Researcher: The target is the flagellar biosynthesis repressor FlbT from Acetobacteraceae: MSETRSPRGAGRLVLDLRAGDRMLVNGAALQFKTRTSVMLSNRARFLFGKQIMSPEDARTPARRVYFAIQAAYIAEEDERDQFVAMARGLADEYAAATTSATARSVLALAIADLEIGDCWEAMRRVRVLFPHDDAMLNASAGAPVSAAAPS

The starting nanobody, numbered sequentially along its chain, is: DVQLVESGGGLVQPGGSLRLSCAASGFPFYYPAMSWFRQAPGKEREFIGAISLLGGRTYYADSEKGRFTISRDNSKNTLYLQMNSLRPEDTAVYYCAAIYFVPATSEELYDYWGQGTLVTVSS

Here is the predicted structure of the unmutated complex.
Amino acid sequence: MSETRSPRGAGRLVLDLRAGDRMLVNGAALQFKTRTSVMLSNRARFLFGKQIMSPEDARTPARRVYFAIQAAYIAEEDERDQFVAMARGLADEYAAATTSATARSVLALAIADLEIGDCWEAMRRVRVLFPHDDAMLNASAGAPVSAAAPS
Amino acid sequence: DVQLVESGGGLVQPGGSLRLSCAASGFPFYYPAMSWFRQAPGKEREFIGAISLLGGRTYYADSEKGRFTISRDNSKNTLYLQMNSLRPEDTAVYYCAAIYFVPATSEELYDYWGQGTLVTVSS
Repeated sequence: MSETRSPRGAGRLVLDLRAGDRMLVNGAALQFKTRTSVMLSNRARFLFGKQIMSPEDARTPARRVYFAIQAAYIAEEDERDQFVAMARGLADEYAAATTSATARSVLALAIADLEIGDCWEAMRRVRVLFPHDDAMLNASAGAPVSAAAPS
Repeated sequence: DVQLVESGGGLVQPGGSLRLSCAASGFPFYYPAMSWFRQAPGKEREFIGAISLLGGRTYYADSEKGRFTISRDNSKNTLYLQMNSLRPEDTAVYYCAAIYFVPATSEELYDYWGQGTLVTVSS
């Protein structure tokens, strides 16, 4: 296994950003007014572009877990543990509700990553479940509202 | 539907105090970083201060010198602004705003805004 599990790695990373793009880095929010390239010359906790999930998009079980881990990942150190606890709770809730053995395995690995403080890897694992969530959502889109799964 | 609703504005005498509230709703399962801004008649909207998601850190505009205190109560989904020693130049519409994850001082970074509550400081 390589040591490239986190975007906070020791190497240099170049990011191409479009006008209006946002980046979250080490507790700071950046907005780019013009197209630009940015180099991260040393270790940082960061998310940019499509990695940043908005509250409006956190509407499916895996996305809710992802969003909570995202909050833990970029939180100030004194607030991180509370978000880790929230993320674990949401992951446990999904694992208890799903009939998918694959989803339970992914969530177990994500929880294990949270236990050792690797929020970035946990996010990466949970993202694997987004297509499954989308398939379930699309399958129910034509059903009457009263037939929808419990929320 | 994310909503921010300010309340507590009104008429107050110079030297008085007022506590503004901002009720937040529609966020999925936790609270964003939040901020207070104000806009006096004929002026640009200005940053007052911000508070982190869990309330552990607060940030204030350089021009604010301890007359105003920002707090939040996440059990009630509510942001507060305590204003003391009010002056006529504090007359403004006060806005609550919210942003993903980290507080900011620039208004264009805030994704959600309340409609504002008017504070008038006058004899």

Modeller: All structures and binding effects here are computed rather than measured, and may be mistaken.

Researcher: What affinity change is expected for S52->G, in the binder's CDR2?

Modeller: A decrease. Serine hydrogen-bonds to target E79, and glycine has no hydroxyl to offer that carboxylate. Losing the bond is a plausible cause, though the candidate cannot be placed reliably on the target. The starting design remains the incumbent.

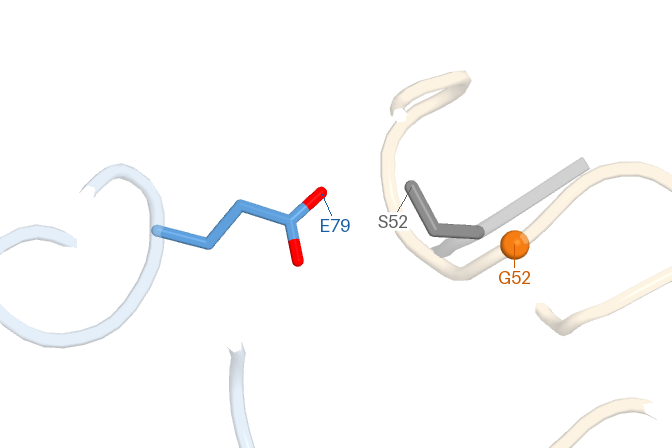
S52->G beside target E79, with the old side chain gray, the new one orange and target residues blue. Dashes in these pictures mark polar contacts in a single prediction; the text counts only contacts that most of the models share.

Researcher: Does L109->D, in CDR3, favour or disfavour binding?

Modeller: It is predicted to disfavour binding. Leucine rests against target Q31 while its backbone hydrogen-bonds to target R22. A short, charged aspartate probably replaces that packing poorly, but its own contacts are uncertain. Leucine stays.

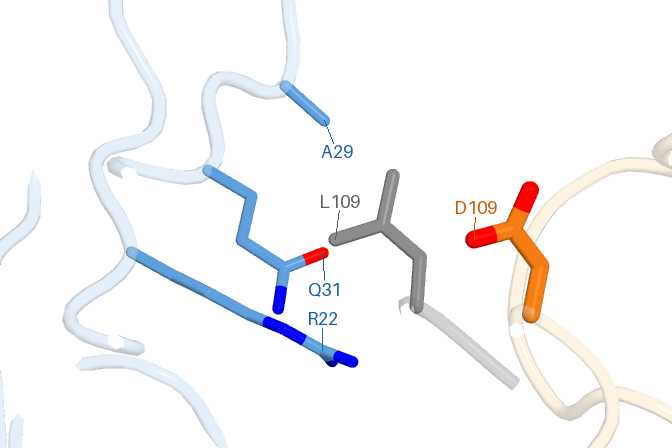
L109->D with target R22, A29 and Q31.

Researcher: Does P28->I, in CDR1, retain, exceed or fall short of the incumbent's binding?

Modeller: It falls short in the prediction. Binder P28 lies against target P55, and its ring may also help shape the loop. No dependable arrangement emerges with isoleucine to test that idea, and proline is kept.

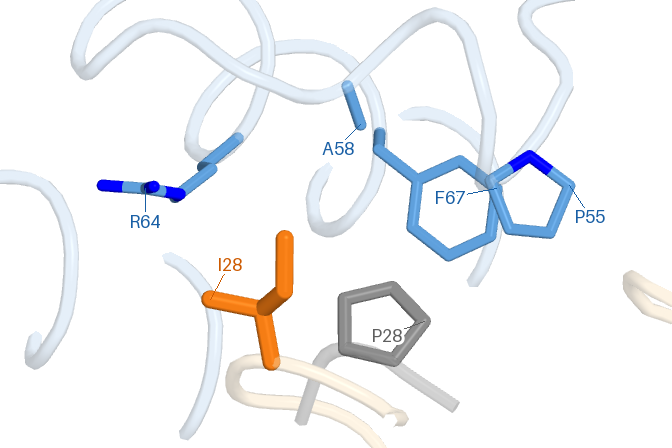
P28->I with target P55, A58, R64 and F67.

Researcher: How is affinity expected to change with L53->P, in CDR2?

Modeller: It increases. Proline keeps leucine's contact with target F83, while binder Y30 gains packing against target L90 and a hydrogen bond to the backbone of target M86. Proline restricts the backbone, so it may hold CDR2 in a shape that also helps seat CDR1. This candidate becomes the incumbent.

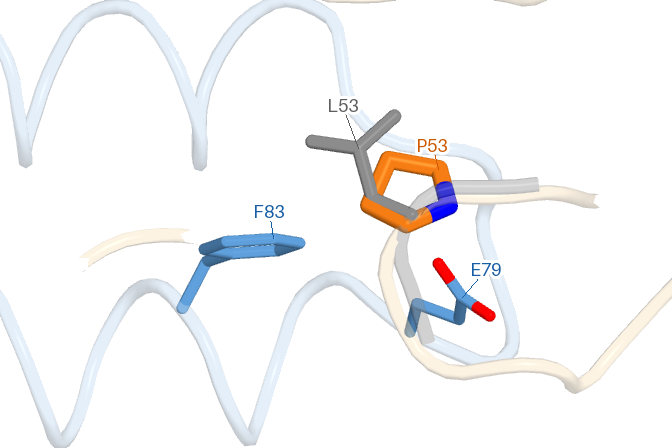
L53->P with target E79 and F83.

Researcher: Is V102->W, in CDR3, favourable or unfavourable for binding?

Modeller: Unfavourable, as modelled. Valine fits against target G27 and A29. Tryptophan hydrogen-bonds to the backbone of target G27 and touches G27, A28 and E76, but leaves A29. Its large ring may fit this spot less well despite the added bond, so valine stays.

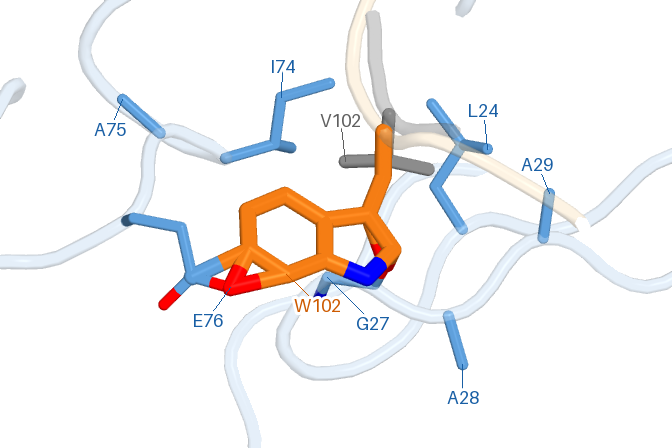
V102->W with target G27, A28, A29 and E76.

Researcher: How does Y30->G, in CDR1, compare with the incumbent?

Modeller: It retains about the same predicted binding. Tyrosine contacts target F67, A68, F83, M86 and L90, whereas glycine only grazes F83. Binder P28 and F29 also lose target P55 and R64, respectively. However, binder Y31 moves onto target F67, A68 and A71, which may compensate by keeping an aromatic ring on this hydrophobic patch. The mutation is not carried forward.

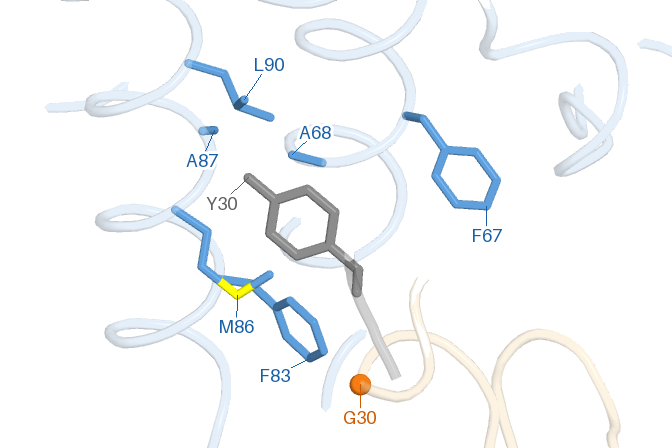
Y30->G with target F67, A68, F83, M86 and L90.

Researcher: What is the expected affinity change for E108->A, in CDR3?

Modeller: None to speak of. Glutamate's salt bridge to target K33 goes, alanine merely brushes target R22 and Q31, and binder P28 leaves target P55. The bridge seems to add little, perhaps because water competes for both charges. The incumbent stands.

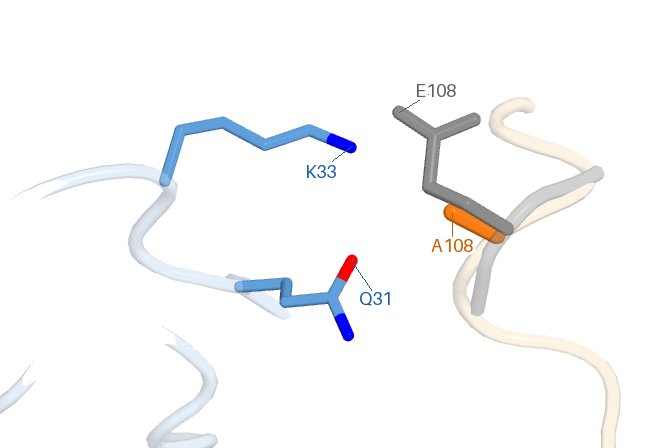
E108->A with target Q31 and K33.

Researcher: Does V102->Y help or hinder binding?

Modeller: It is predicted to hinder it. Tyrosine keeps target G27 and trades A29 for E76, hydrogen-bonding to that residue's backbone. Binder Y30 also loses its bond to target M86. Both aromatic replacements add a hydrogen bond here yet fare worse, suggesting that compact fit matters more. Valine remains.

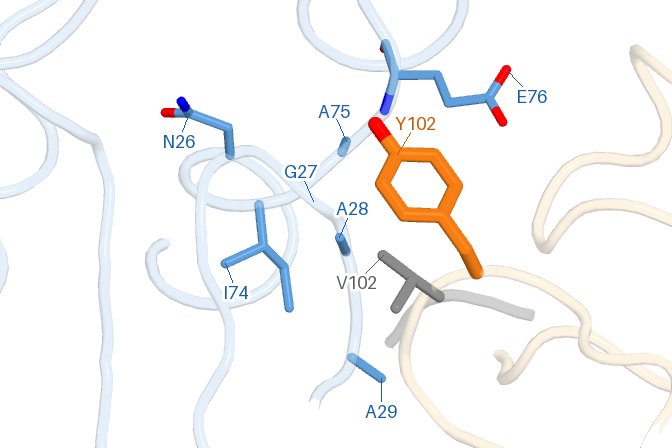
V102->Y with target G27, A29 and E76.

Researcher: Does S52->L match, exceed or fall short of the incumbent?

Modeller: Its computed binding falls far short. Leucine lies against target E76 and E79, putting hydrocarbon beside acidic groups where serine offers E79 a hydrogen bond. Binder Y30 also loses target A68, F83 and its bond to M86. Together with the glycine result, this suggests that the small hydroxyl side chain itself matters. Serine is kept.

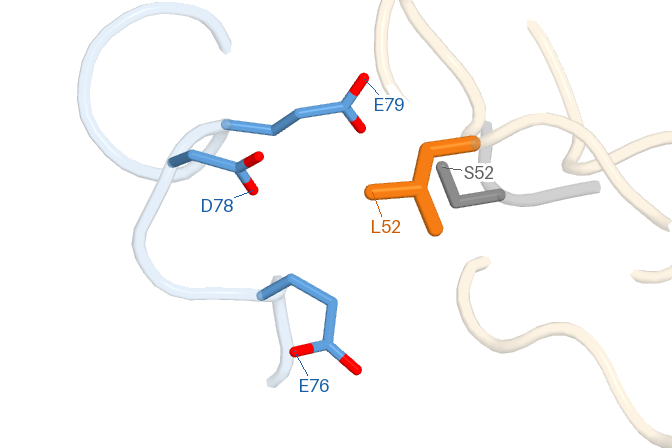
S52->L with target E76, D78 and E79.

Researcher: What is Y112->I, in CDR3, expected to do to affinity?

Modeller: Very little. Tyrosine touches target P55 and E56 and hydrogen-bonds to E56, while isoleucine makes no lasting contact. CDR1 shifts too: binder Y31 gains target F67, A68 and A71, while binder P28, F29 and Y30 lose target P55, R64 and A68, respectively. These changes may offset one another. The incumbent is unchanged.

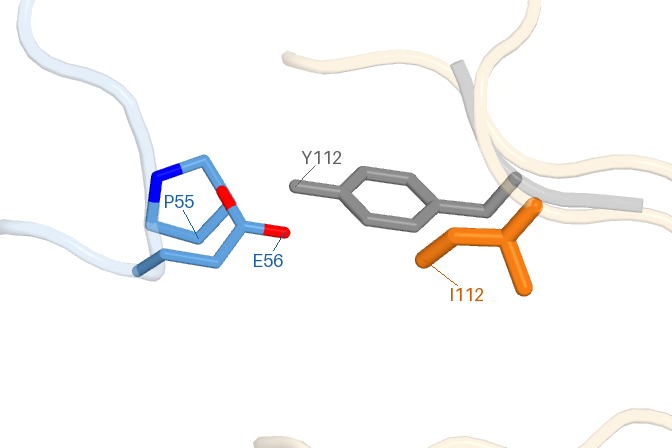
Y112->I with target P55 and E56.

Researcher: Does Y30->S + P32->F, in CDR1, favour or disfavour binding?

Modeller: The pair is predicted to favour binding. Serine gives up tyrosine's broad packing and only skims target F83 and M86, while binder Y31 takes up target F67, A68 and A71. Phenylalanine reaches target P55, where binder P32 has no stable contact. Binder F29 loses target R64, and binder Y100 loses target F67. The rearranged loop may cover the hydrophobic surface better, but neither mutation can be credited alone. Both enter the incumbent.

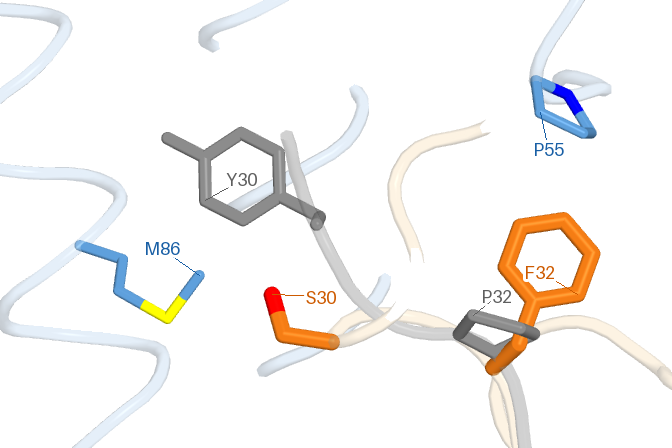
Y30->S + P32->F with target P55 and M86, the old binder laid onto the new pose.

Researcher: Where does G55->N + V102->P, in CDR2 and CDR3, stand against that incumbent?

Modeller: Far below it in predicted binding. Binder G55 bonds through its backbone to target E79, and binder V102 now meets target G27, A28, A29 and I74. Asparagine might strain a turn suited to glycine, or proline might distort CDR3. The candidate has no trustworthy placement, and the two effects cannot be separated. Neither mutation is kept.

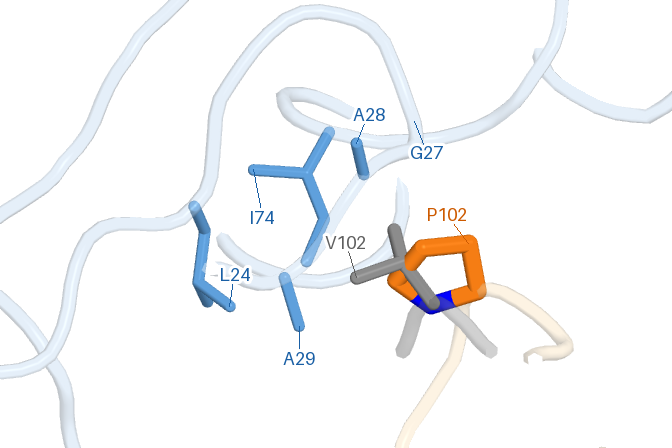
V102->P with target G27, A28, A29 and I74.

Researcher: What affinity change is expected from Y31->I, in CDR1?

Modeller: A large decrease. Tyrosine now spans target F67, A68, A71, F83 and M86, all in helices. Isoleucine reaches only F67 and M86, and binder Y100 regaining target F67 apparently does not make up for that. A short, branched side chain seems unable to cover so broad a patch. Tyrosine stays.

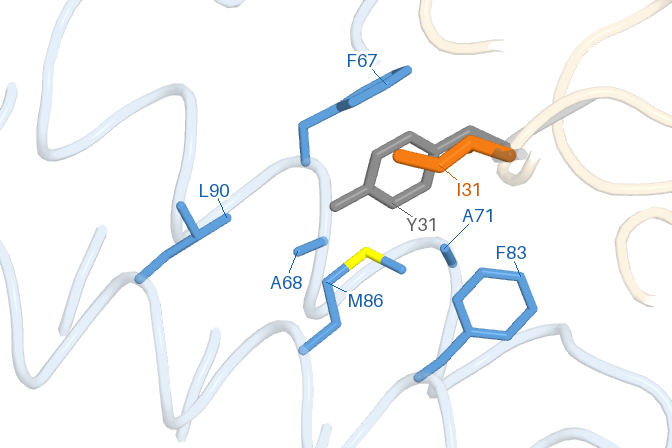
Y31->I with target F67, A68, A71, F83 and M86.

Researcher: Does Y31->L + G56->S, in CDR1 and CDR2, help or hinder binding?

Modeller: It greatly hinders modelled binding. Leucine holds target F67, F83 and M86 but misses A68 and A71. Serine preserves glycine's backbone bond to target E79 and adds a side-chain bond and packing there. The lost alanine contacts echo the isoleucine candidate, which points to the missing ring, although serine could also carry a cost. The pair is set aside.

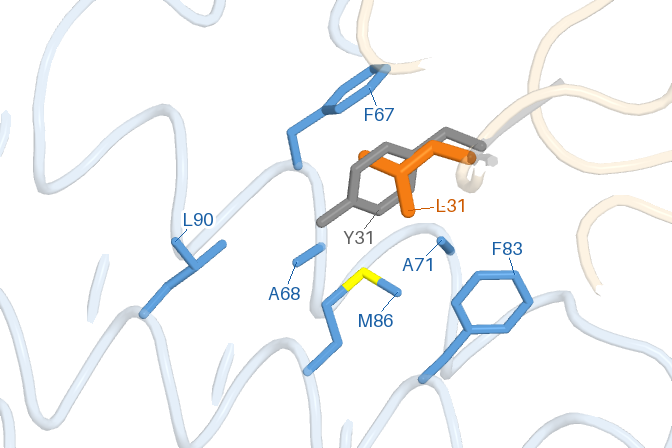
Y31->L with target F67, A68, A71, F83 and M86.

Researcher: Does Y100->L, in CDR3, retain, exceed or fall short of the incumbent's binding?

Modeller: It is predicted to exceed it. Tyrosine lies along target I52, S54 and P55, whereas leucine settles against target F67, which binder Y31 and F101 also contact. The smaller, nonpolar side chain may complete that hydrophobic cluster more snugly. This candidate becomes the incumbent.

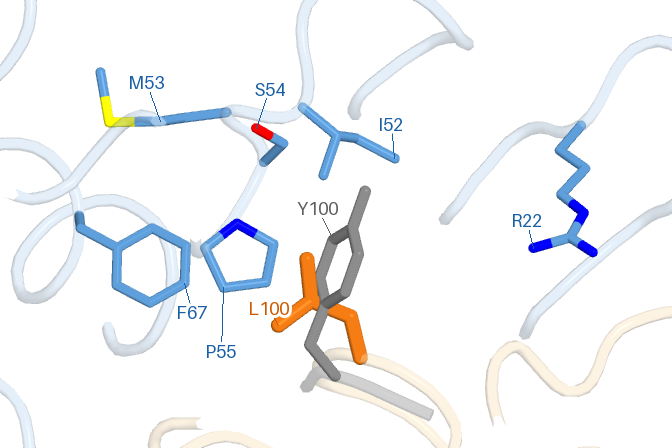
Y100->L with target I52, S54, P55 and F67.

Researcher: How is affinity expected to respond to Y59->F, in CDR2?

Modeller: It hardly changes. Removing the hydroxyl removes a hydrogen bond to target E76, and phenylalanine finds no persistent contact. That bond appears dispensable, but with no gain the incumbent keeps tyrosine.

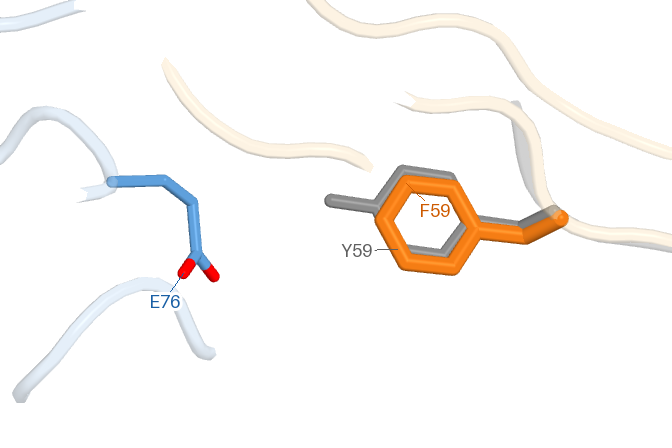
Y59->F with target E76.

Researcher: Which candidate ranks best overall?

Modeller: The one carrying Y30->S + P32->F + L53->P + Y100->L. Its predicted binding is far better than the starting design's, and its interface is modelled with confidence.

Its sequence is: DVQLVESGGGLVQPGGSLRLSCAASGFPFSYFAMSWFRQAPGKEREFIGAISPLGGRTYYADSEKGRFTISRDNSKNTLYLQMNSLRPEDTAVYYCAAILFVPATSEELYDYWGQGTLVTVSS

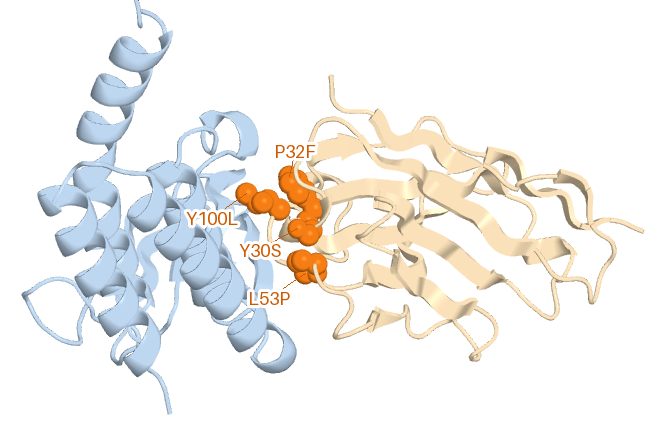
The whole final complex, with the target pale blue, the binder pale orange and side chains that differ from the start as orange spheres.

Researcher: What does this target want from a binder?

Modeller: The predictions favour hydrophobic cover on the helical surface around target F67 and F83. In the binder, that means a broad aromatic ring at 31, leucine at 100 and proline at 53, with serine at 30 paired with phenylalanine at 32. Binder F101 also packs widely, though no candidate tests it.

They also favour a CDR2 that surrounds target E79 with hydrogen bonds, from the hydroxyl of binder S52 and the backbone of L54, G55 and G56. Elsewhere in the binder, they prefer proline at 28, compact valine at 102 and leucine at 109. The polar contacts of binder Y59, E108 and Y112 each seem optional.

The binder changes they argue against are glycine or leucine at 52, an aliphatic replacement at 31, bulky aromatics at 102, isoleucine at 28, aspartate at 109, and asparagine at 55 combined with proline at 102. In these predictions, an added hydrogen bond does not appear to make up for a poorer fit.